# Tuning a minibinder against a VOC domain-containing protein

The target is a VOC domain-containing protein, and the chain used here may be just one domain of it.

Target sequence: MACRIGELVLGCREPEVLARFWCEVLDFVVLGREEDGSMEIGPREGFGGPQPTLFLSRRDEPEKGKSRLHIDVNATDRDQDAELERLLKLGARPADIGQTGQEQWHVLADPEGNEFCLLKARLNPL

The starting design is a 63-residue minibinder.

Starting sequence: GEYKLYPVKMPDDETDNQAFLRGYAIQEALQDEYGANRVIPIATEIVEDKDGNLWVVVLRYDN

A model of the two together, with the target as the first chain:
Amino acid sequence: MACRIGELVLGCREPEVLARFWCEVLDFVVLGREEDGSMEIGPREGFGGPQPTLFLSRRDEPEKGKSRLHIDVNATDRDQDAELERLLKLGARPADIGQTGQEQWHVLADPEGNEFCLLKARLNPL
Amino acid sequence: GEYKLYPVKMPDDETDNQAFLRGYAIQEALQDEYGANRVIPIATEIVEDKDGNLWVVVLRYDN
């Protein structure tokens, strides 16, 4: 019928820093490294599963302004409040993009300021 | 299961931040309607089509 989504690409200045963060957030492992310092991370079973891999594309100057891709995550093995605490300890920071504070999701930024969302629902682990 | 895209055209006066907040609300609404473990959010993205129109696109995995 159509292609499958296999990989998301995130431009970044320091792939090792973002790999450490996102591997902890998503329970991903490093799948490969490129000579320019770019890294692919993903599930242990690799490419092609229900979660896309994440390619951390090293760039000297990532796109000016904010990324137009926001990763959306949900808690699995703990409730949302506990997951928020874990993400903050991993180096996420709260981000304000105009939400009222009455929403049941949390807008966060990764260590390079890329915004992402911790949504309300709790999912089964994969 | 399979990945699905849910594109919604951005009005001319919607900012990127407003579009992302609307995308999160769509992710939440899809999970509320179809079940959290049946609609798994992946990402919310703003893309531009060939005519210069902007879209907020909600990417999800449907079990």

The site includes a target strand running from Leu69 to Asp72, which pairs with the binder's second strand. Beside it, the binder's first helix lies across target Arg68, Ile97, Trp105, Leu119 and Lys120. The binder's first and third strands reach target Ile5 and a loop containing Pro50.

All structures and binding effects described here are computed, not measured. Each step substitutes residues in the parent, meaning the best binder so far, and is compared with it.

## Step 1: Ile46 to Val and Leu59 to Gln

Binder Ile46 pairs its backbone with target Arg68 and rests against that residue, while Leu59 touches target Ile5. Substituting Val and Gln, respectively, is expected to leave affinity about the same, so the parent stays.

Val46 preserves the Arg68 contacts, whereas Gln59 only grazes target Ile5, Leu8 and Leu69. The retained strand pairing may explain the tolerance.

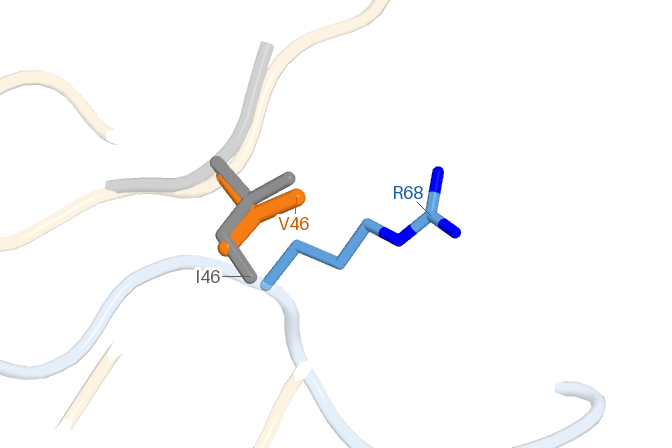
Ile46 to Val beside target Arg68, with the old side chain gray, the new one orange and target residues blue. Here and below, any dashes link polar atoms that lie close in one sampled model; the description keeps to bonds found in a majority of the models.

## Step 2: Ile42 to Lys

In the binder's second strand, Ile42 lies against target Pro52 and forms a backbone hydrogen bond with target Asp72. Lys here is expected to reduce affinity sharply and is discarded.

The binder can no longer be placed reliably on the target. A plausible cause is the cost of burying a charge in a nonpolar spot beside the paired strands.

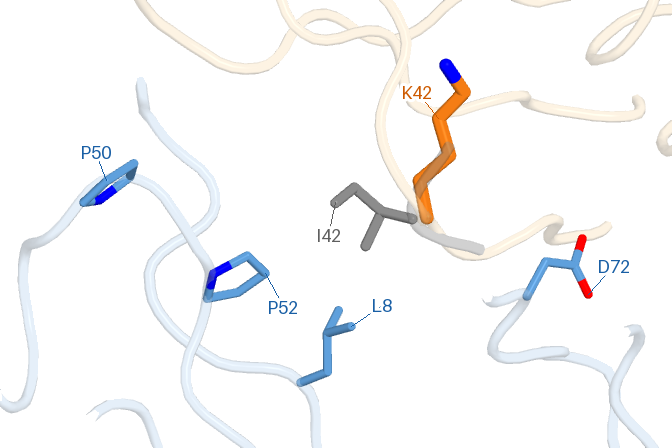
Ile42 to Lys, with target Leu8, Pro50, Pro52 and Asp72.

## Step 3: Tyr3 to Glu

Tyr3, in the binder's first strand, touches target Ile5, Pro50 and Pro52 and hydrogen-bonds to the target backbone from Gly49 to Gln51. With Glu in its place, predicted affinity hardly moves, and the parent is kept.

Glu3 gives up that loop but forms a salt bridge with target Arg4 and a hydrogen bond to the Ile5 backbone. The gains and losses seem to cancel.

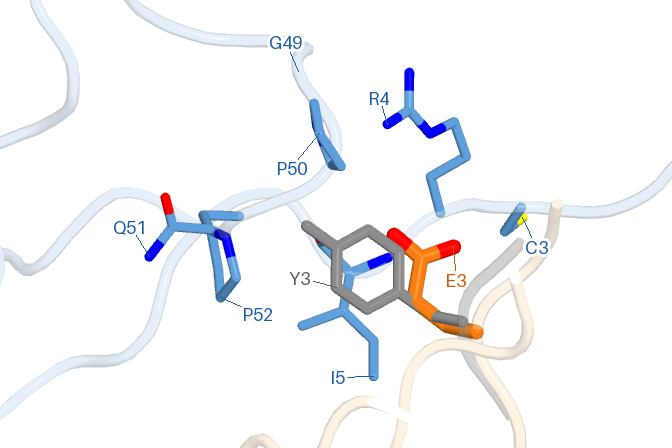
Tyr3 to Glu, with target Arg4, Ile5 and Gly49 through Pro52.

## Step 4: Phe20 to Leu

Phe20 projects from the binder's helix onto target Arg68 and His70. A large drop in affinity is expected with Leu, which is not kept.

Leu20 touches target His70 and Ile97 but misses Arg68, and binder Tyr24 loses its hydrogen bond to His70. Hydrophobicity alone appears insufficient: a flat ring probably fits the arginine and histidine better than a branched chain does.

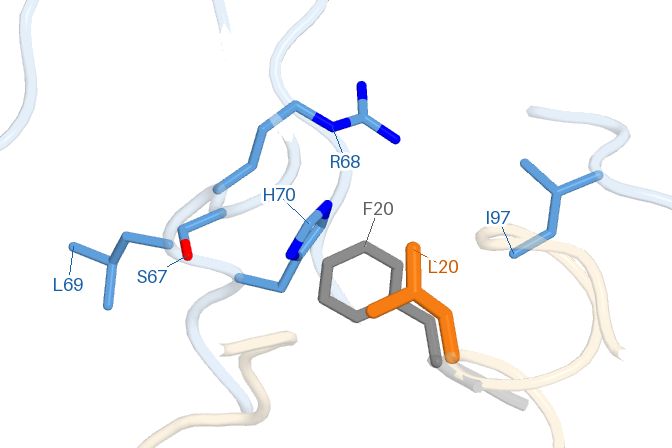
Phe20 to Leu, with target Arg68, His70 and Ile97.

## Step 5: Gln27 to His

Further along the helix, Gln27 hydrogen-bonds to target Asp72 and touches target Leu119. His is expected to enhance affinity, and this design becomes the parent.

His27 keeps those interactions and also fits against Asp72. Its ring likely offers the same hydrogen bonding from a broader, less flexible side chain.

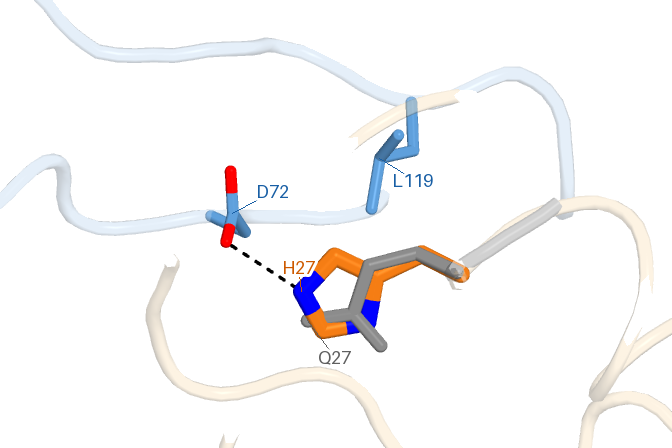
Gln27 to His, with target Asp72 and Leu119.

## Step 6: Leu21 to Gln

Helix residue Leu21 rests on the target loop formed by Ile97, Gly98 and Gln99. Changing it to Gln is expected to enhance affinity and is carried forward.

Gln21 stays against Ile97 and Gln99, and hydrogen-bonds to the Ile97 backbone and to target Trp105. Binder Tyr24 and Glu28 also gain contact with target Leu119. The amide probably satisfies polar groups that leucine could only cover.

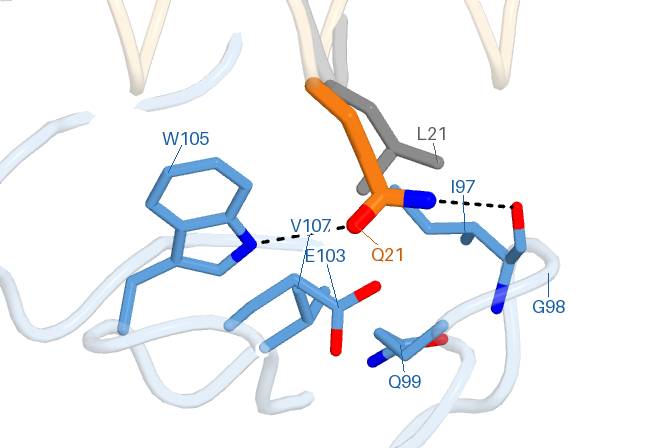
Leu21 to Gln, with target Ile97, Gly98, Gln99 and Trp105.

## Step 7: Asn17 to Asp

Asn17, early in the helix, touches target Ile97. No appreciable change in affinity is expected from Asp, so Asn remains.

Asp17 keeps that contact and forms a salt bridge with target Lys66, but it also sits close to target Glu115. Repulsion between the acids may offset the new attraction.

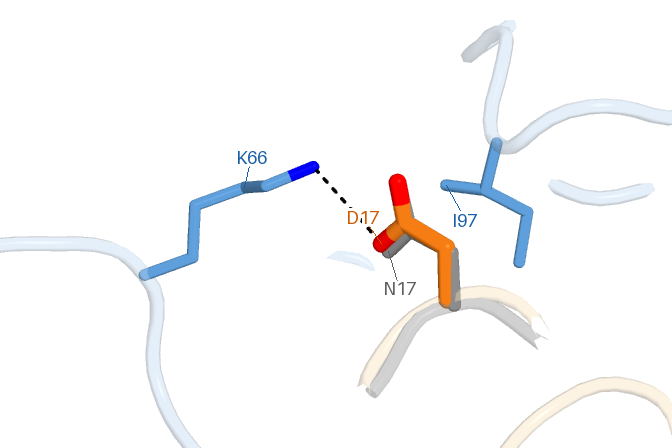
Asn17 to Asp, with target Lys66 and Ile97.

## Step 8: His27 to Lys and Ile46 to Gln

Binder His27 contacts target Asp72 and Leu119, and Ile46 pairs with target Arg68. Together, Lys27 and Gln46 are expected to reduce affinity greatly, and neither is adopted.

No dependable binding arrangement emerges. Lysine lacks the histidine ring, and glutamine favors a strand less than isoleucine does, but either substitution could be responsible.

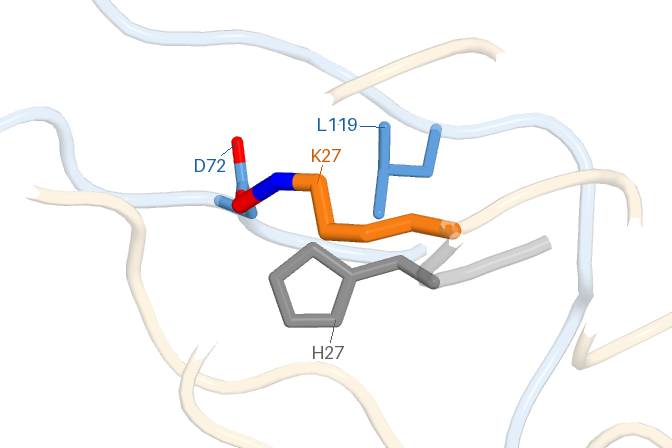
His27 to Lys, with target Asp72 and Leu119.

## Step 9: Glu28 to Arg and Ile42 to Lys

Helix residue Glu28 touches target Leu119 and Lys120 and hydrogen-bonds to the Lys120 backbone, while Ile42 meets target Pro52 and Asp72. Predicted affinity falls steeply with Arg28 and Lys42, leaving the parent in place.

The binder's position is again uncertain. Lys42 alone had this effect in step 2, so little can be concluded about Arg28, although it could repel Lys120.

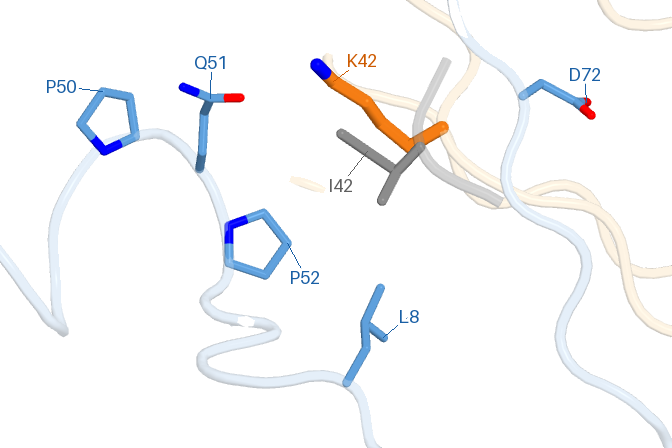
Ile42 to Lys, with target Leu8, Pro50, Pro52 and Asp72.

## Step 10: Glu45 to Arg

Glu45, in the binder's second strand, lies against target Leu69. Arg is expected to reduce affinity substantially and is set aside.

Arg45 still touches Leu69, though binder Tyr24 loses target Leu119 and binder Tyr3 loses a hydrogen bond. These shifts do not clearly explain so large an effect. A positive charge near target Arg68 may be unfavorable.

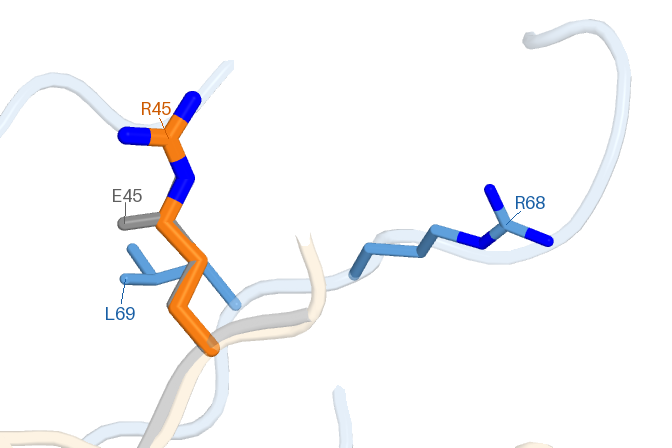
Glu45 to Arg, with target Arg68 and Leu69.

## Step 11: Glu45 to Leu and Arg60 to Tyr

Binder Glu45 touches target Leu69, whereas Arg60, in the third strand, has no lasting target contact. The combination of Leu45 and Tyr60 is expected to enhance affinity, and both enter the parent.

Leu45 keeps the Leu69 contact, binder Ala43 joins it there, and Tyr60 stays off the interface. A nonpolar neighbor plausibly suits Leu69, but Tyr60 could help through the binder's fold, so the credit cannot be assigned.

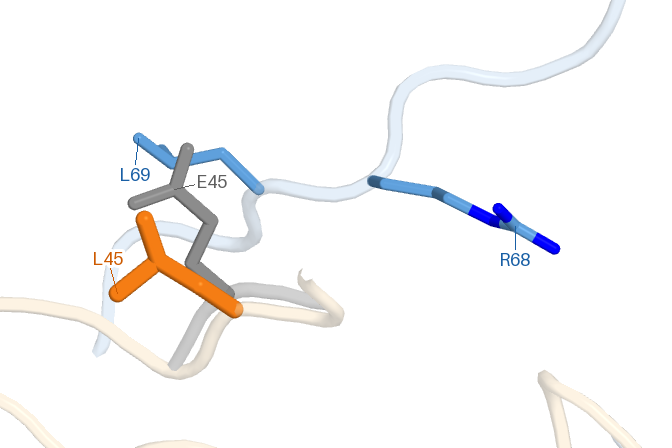
Glu45 to Leu, with target Arg68 and Leu69.

## Step 12: Asp16 to Tyr and Glu28 to Pro

On the helix, Asp16 forms a salt bridge with target Arg68, and Glu28 contacts target Trp105, Leu119 and Lys120. Tyr16 with Pro28 is expected to reduce affinity severely, so the parent stands.

Tyr16 hydrogen-bonds to Arg68 and leans on it, but Pro28 has no stable target contact, and binder Gln21 and Tyr24 lose some packing. Proline may distort the helix, and the lost salt bridge may also matter.

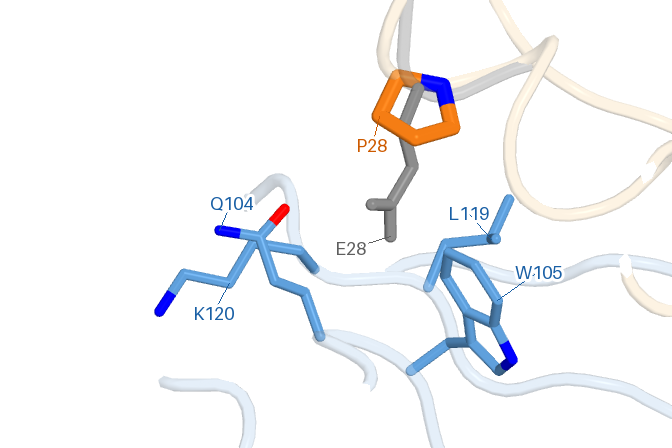
Glu28 to Pro, with target Trp105, Leu119 and Lys120.

## Step 13: Tyr3 to Glu and Val58 to Pro

Binder Tyr3 contacts target Ile5 and the Pro50 loop, while Val58, in the third strand, makes no consistent target contact. Enhanced affinity is expected from Glu3 with Pro58, and both are retained.

Glu3 touches Ile5 and forms a salt bridge with target Arg4, and Pro58 remains away from the target. Elsewhere, binder Gln31 hydrogen-bonds to target Asn74, binder Leu54 reaches target Arg68, and binder Leu59 meets Ile5. Since Glu3 alone made little difference in step 3, the gain may depend on Pro58 or on the substitutions adopted since then.

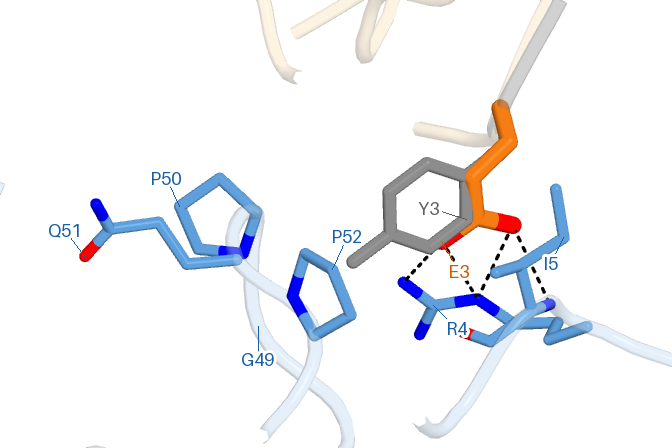
Tyr3 to Glu, with target Arg4, Ile5 and Gly49 through Pro52.

## Step 14: Ile42 to Pro and Ile46 to Gln

Binder Ile42 and Ile46 form backbone hydrogen bonds with target Asp72 and Arg68, respectively. Substituting Pro42 and Gln46 is expected to reduce affinity drastically, and the pair is dropped.

The complex has no well-defined geometry. Proline lacks a backbone NH and could disrupt strand pairing, though Gln46 may contribute too.

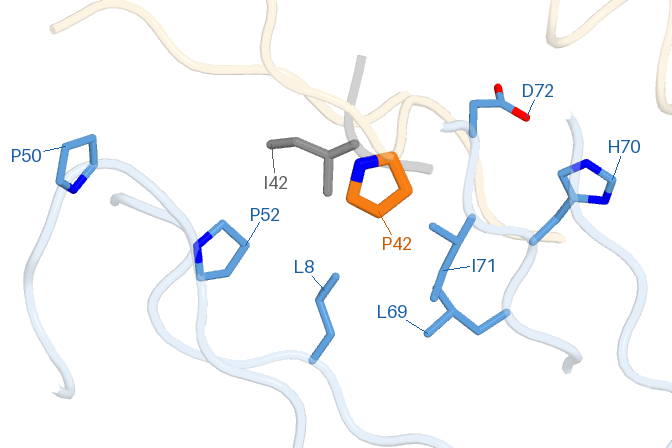
Ile42 to Pro, with target Pro52 and Leu69 through Asp72.

## Step 15: Phe20 to Asn

The ring of binder Phe20 lies against target Arg68 and His70. With Asn, expected affinity is far lower, so Phe stays.

Asn20 hydrogen-bonds to His70 but does not reach Arg68, and binder Gln21 loses its hydrogen bond to target Ile97. As with Leu in step 4, a smaller side chain seems unable to replace the ring.

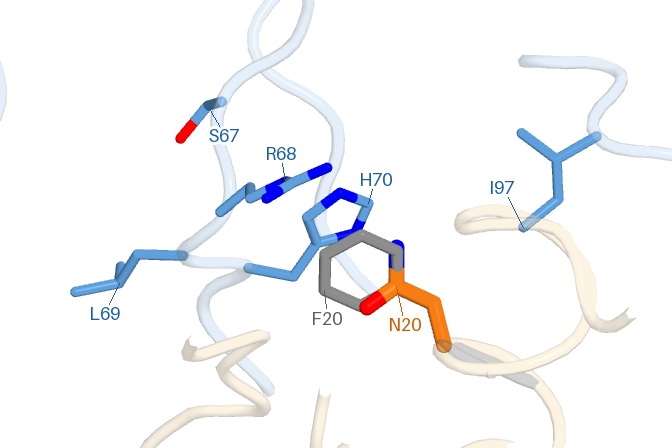
Phe20 to Asn, with target Arg68, His70 and Ile97.

## Step 16: Gln21 to Val and Ile42 to His

Binder Gln21 hydrogen-bonds to target Ile97 and Trp105, and Ile42 meets target Pro52 and Asp72. Val21 and His42 together are expected to reduce affinity by a wide margin and are not carried forward.

Val21 only touches Ile97, losing the hydrogen bonds, while His42 keeps the isoleucine's contacts. The visible losses point toward position 21, but a polar ring at 42 could carry its own cost.

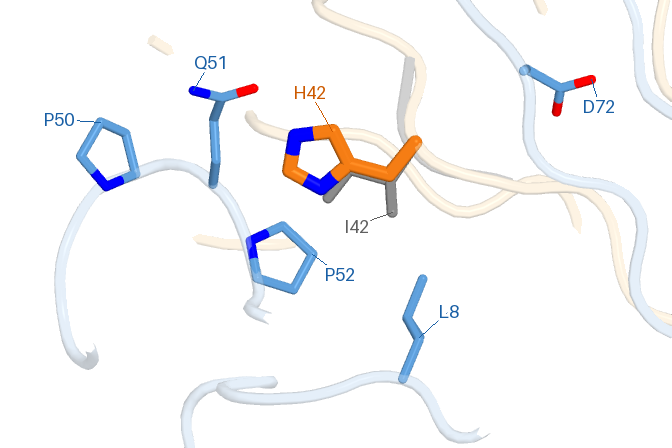
Ile42 to His, with target Leu8, Pro50, Pro52 and Asp72.

## Step 17: Tyr61 to Asp

Tyr61, in the binder's third strand, covers target Gly49 and Pro50. Asp is expected to reduce affinity, and the parent is unchanged.

Asp61 makes no sustained contact with the target. A short, charged side chain probably cannot replace a ring resting against proline.

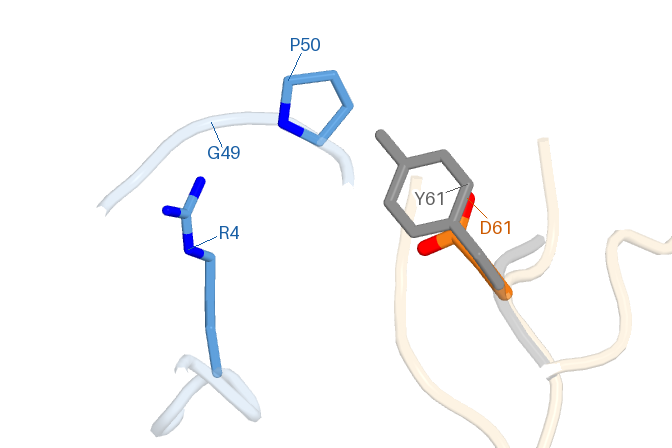
Tyr61 to Asp, with target Arg4, Gly49 and Pro50.

## The resulting design

The best design comes from step 13 and carries Glu3, Gln21, His27, Leu45, Pro58 and Tyr60. Its interface is modelled with confidence, and its predicted affinity is far above that of the starting design.

Final sequence: GEEKLYPVKMPDDETDNQAFQRGYAIHEALQDEYGANRVIPIATLIVEDKDGNLWVVPLYYDN

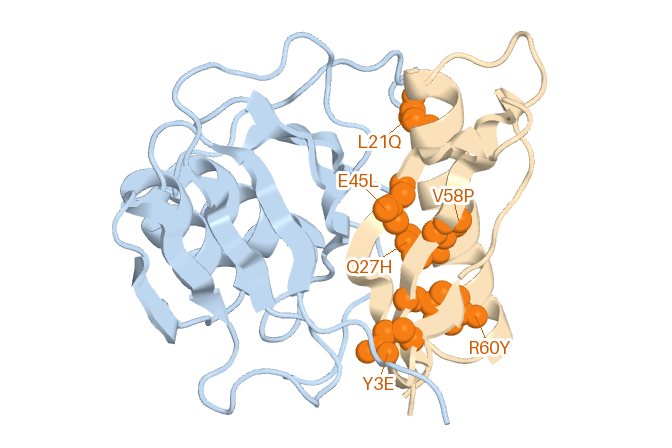
The final complex, with the target pale blue, the binder pale orange and side chains that differ from the start shown as orange spheres.

## What this target wants from a binder

The predictions favor a binder strand, positions 42 to 46, paired with the target backbone from Arg68 to Asp72. Ile suits position 42 beside target Pro52, and Ile or Val suits 46. Leu at 45, tested only alongside Tyr60, fits against target Leu69.

On the helix, they favor an aromatic ring at 20 against target Arg68 and His70, Gln at 21 to hydrogen-bond with target Ile97 and Trp105, and His at 27 against target Asp72 and Leu119. Binder Tyr24, never varied, lies among these contacts, while the acidic binder residues Asp16, Glu28 and Asp32 meet target Arg68 or Lys120. At the edge, Tyr suits binder position 61 over target Pro50, and position 3 accepts Tyr or Glu.

The predictions disfavor Lys at binder position 42, Arg at 45, smaller nonaromatic residues at 20 and Asp at 61. Proline at 28 or 42 and Gln at 46 also warrant caution, although each was tested only in combination.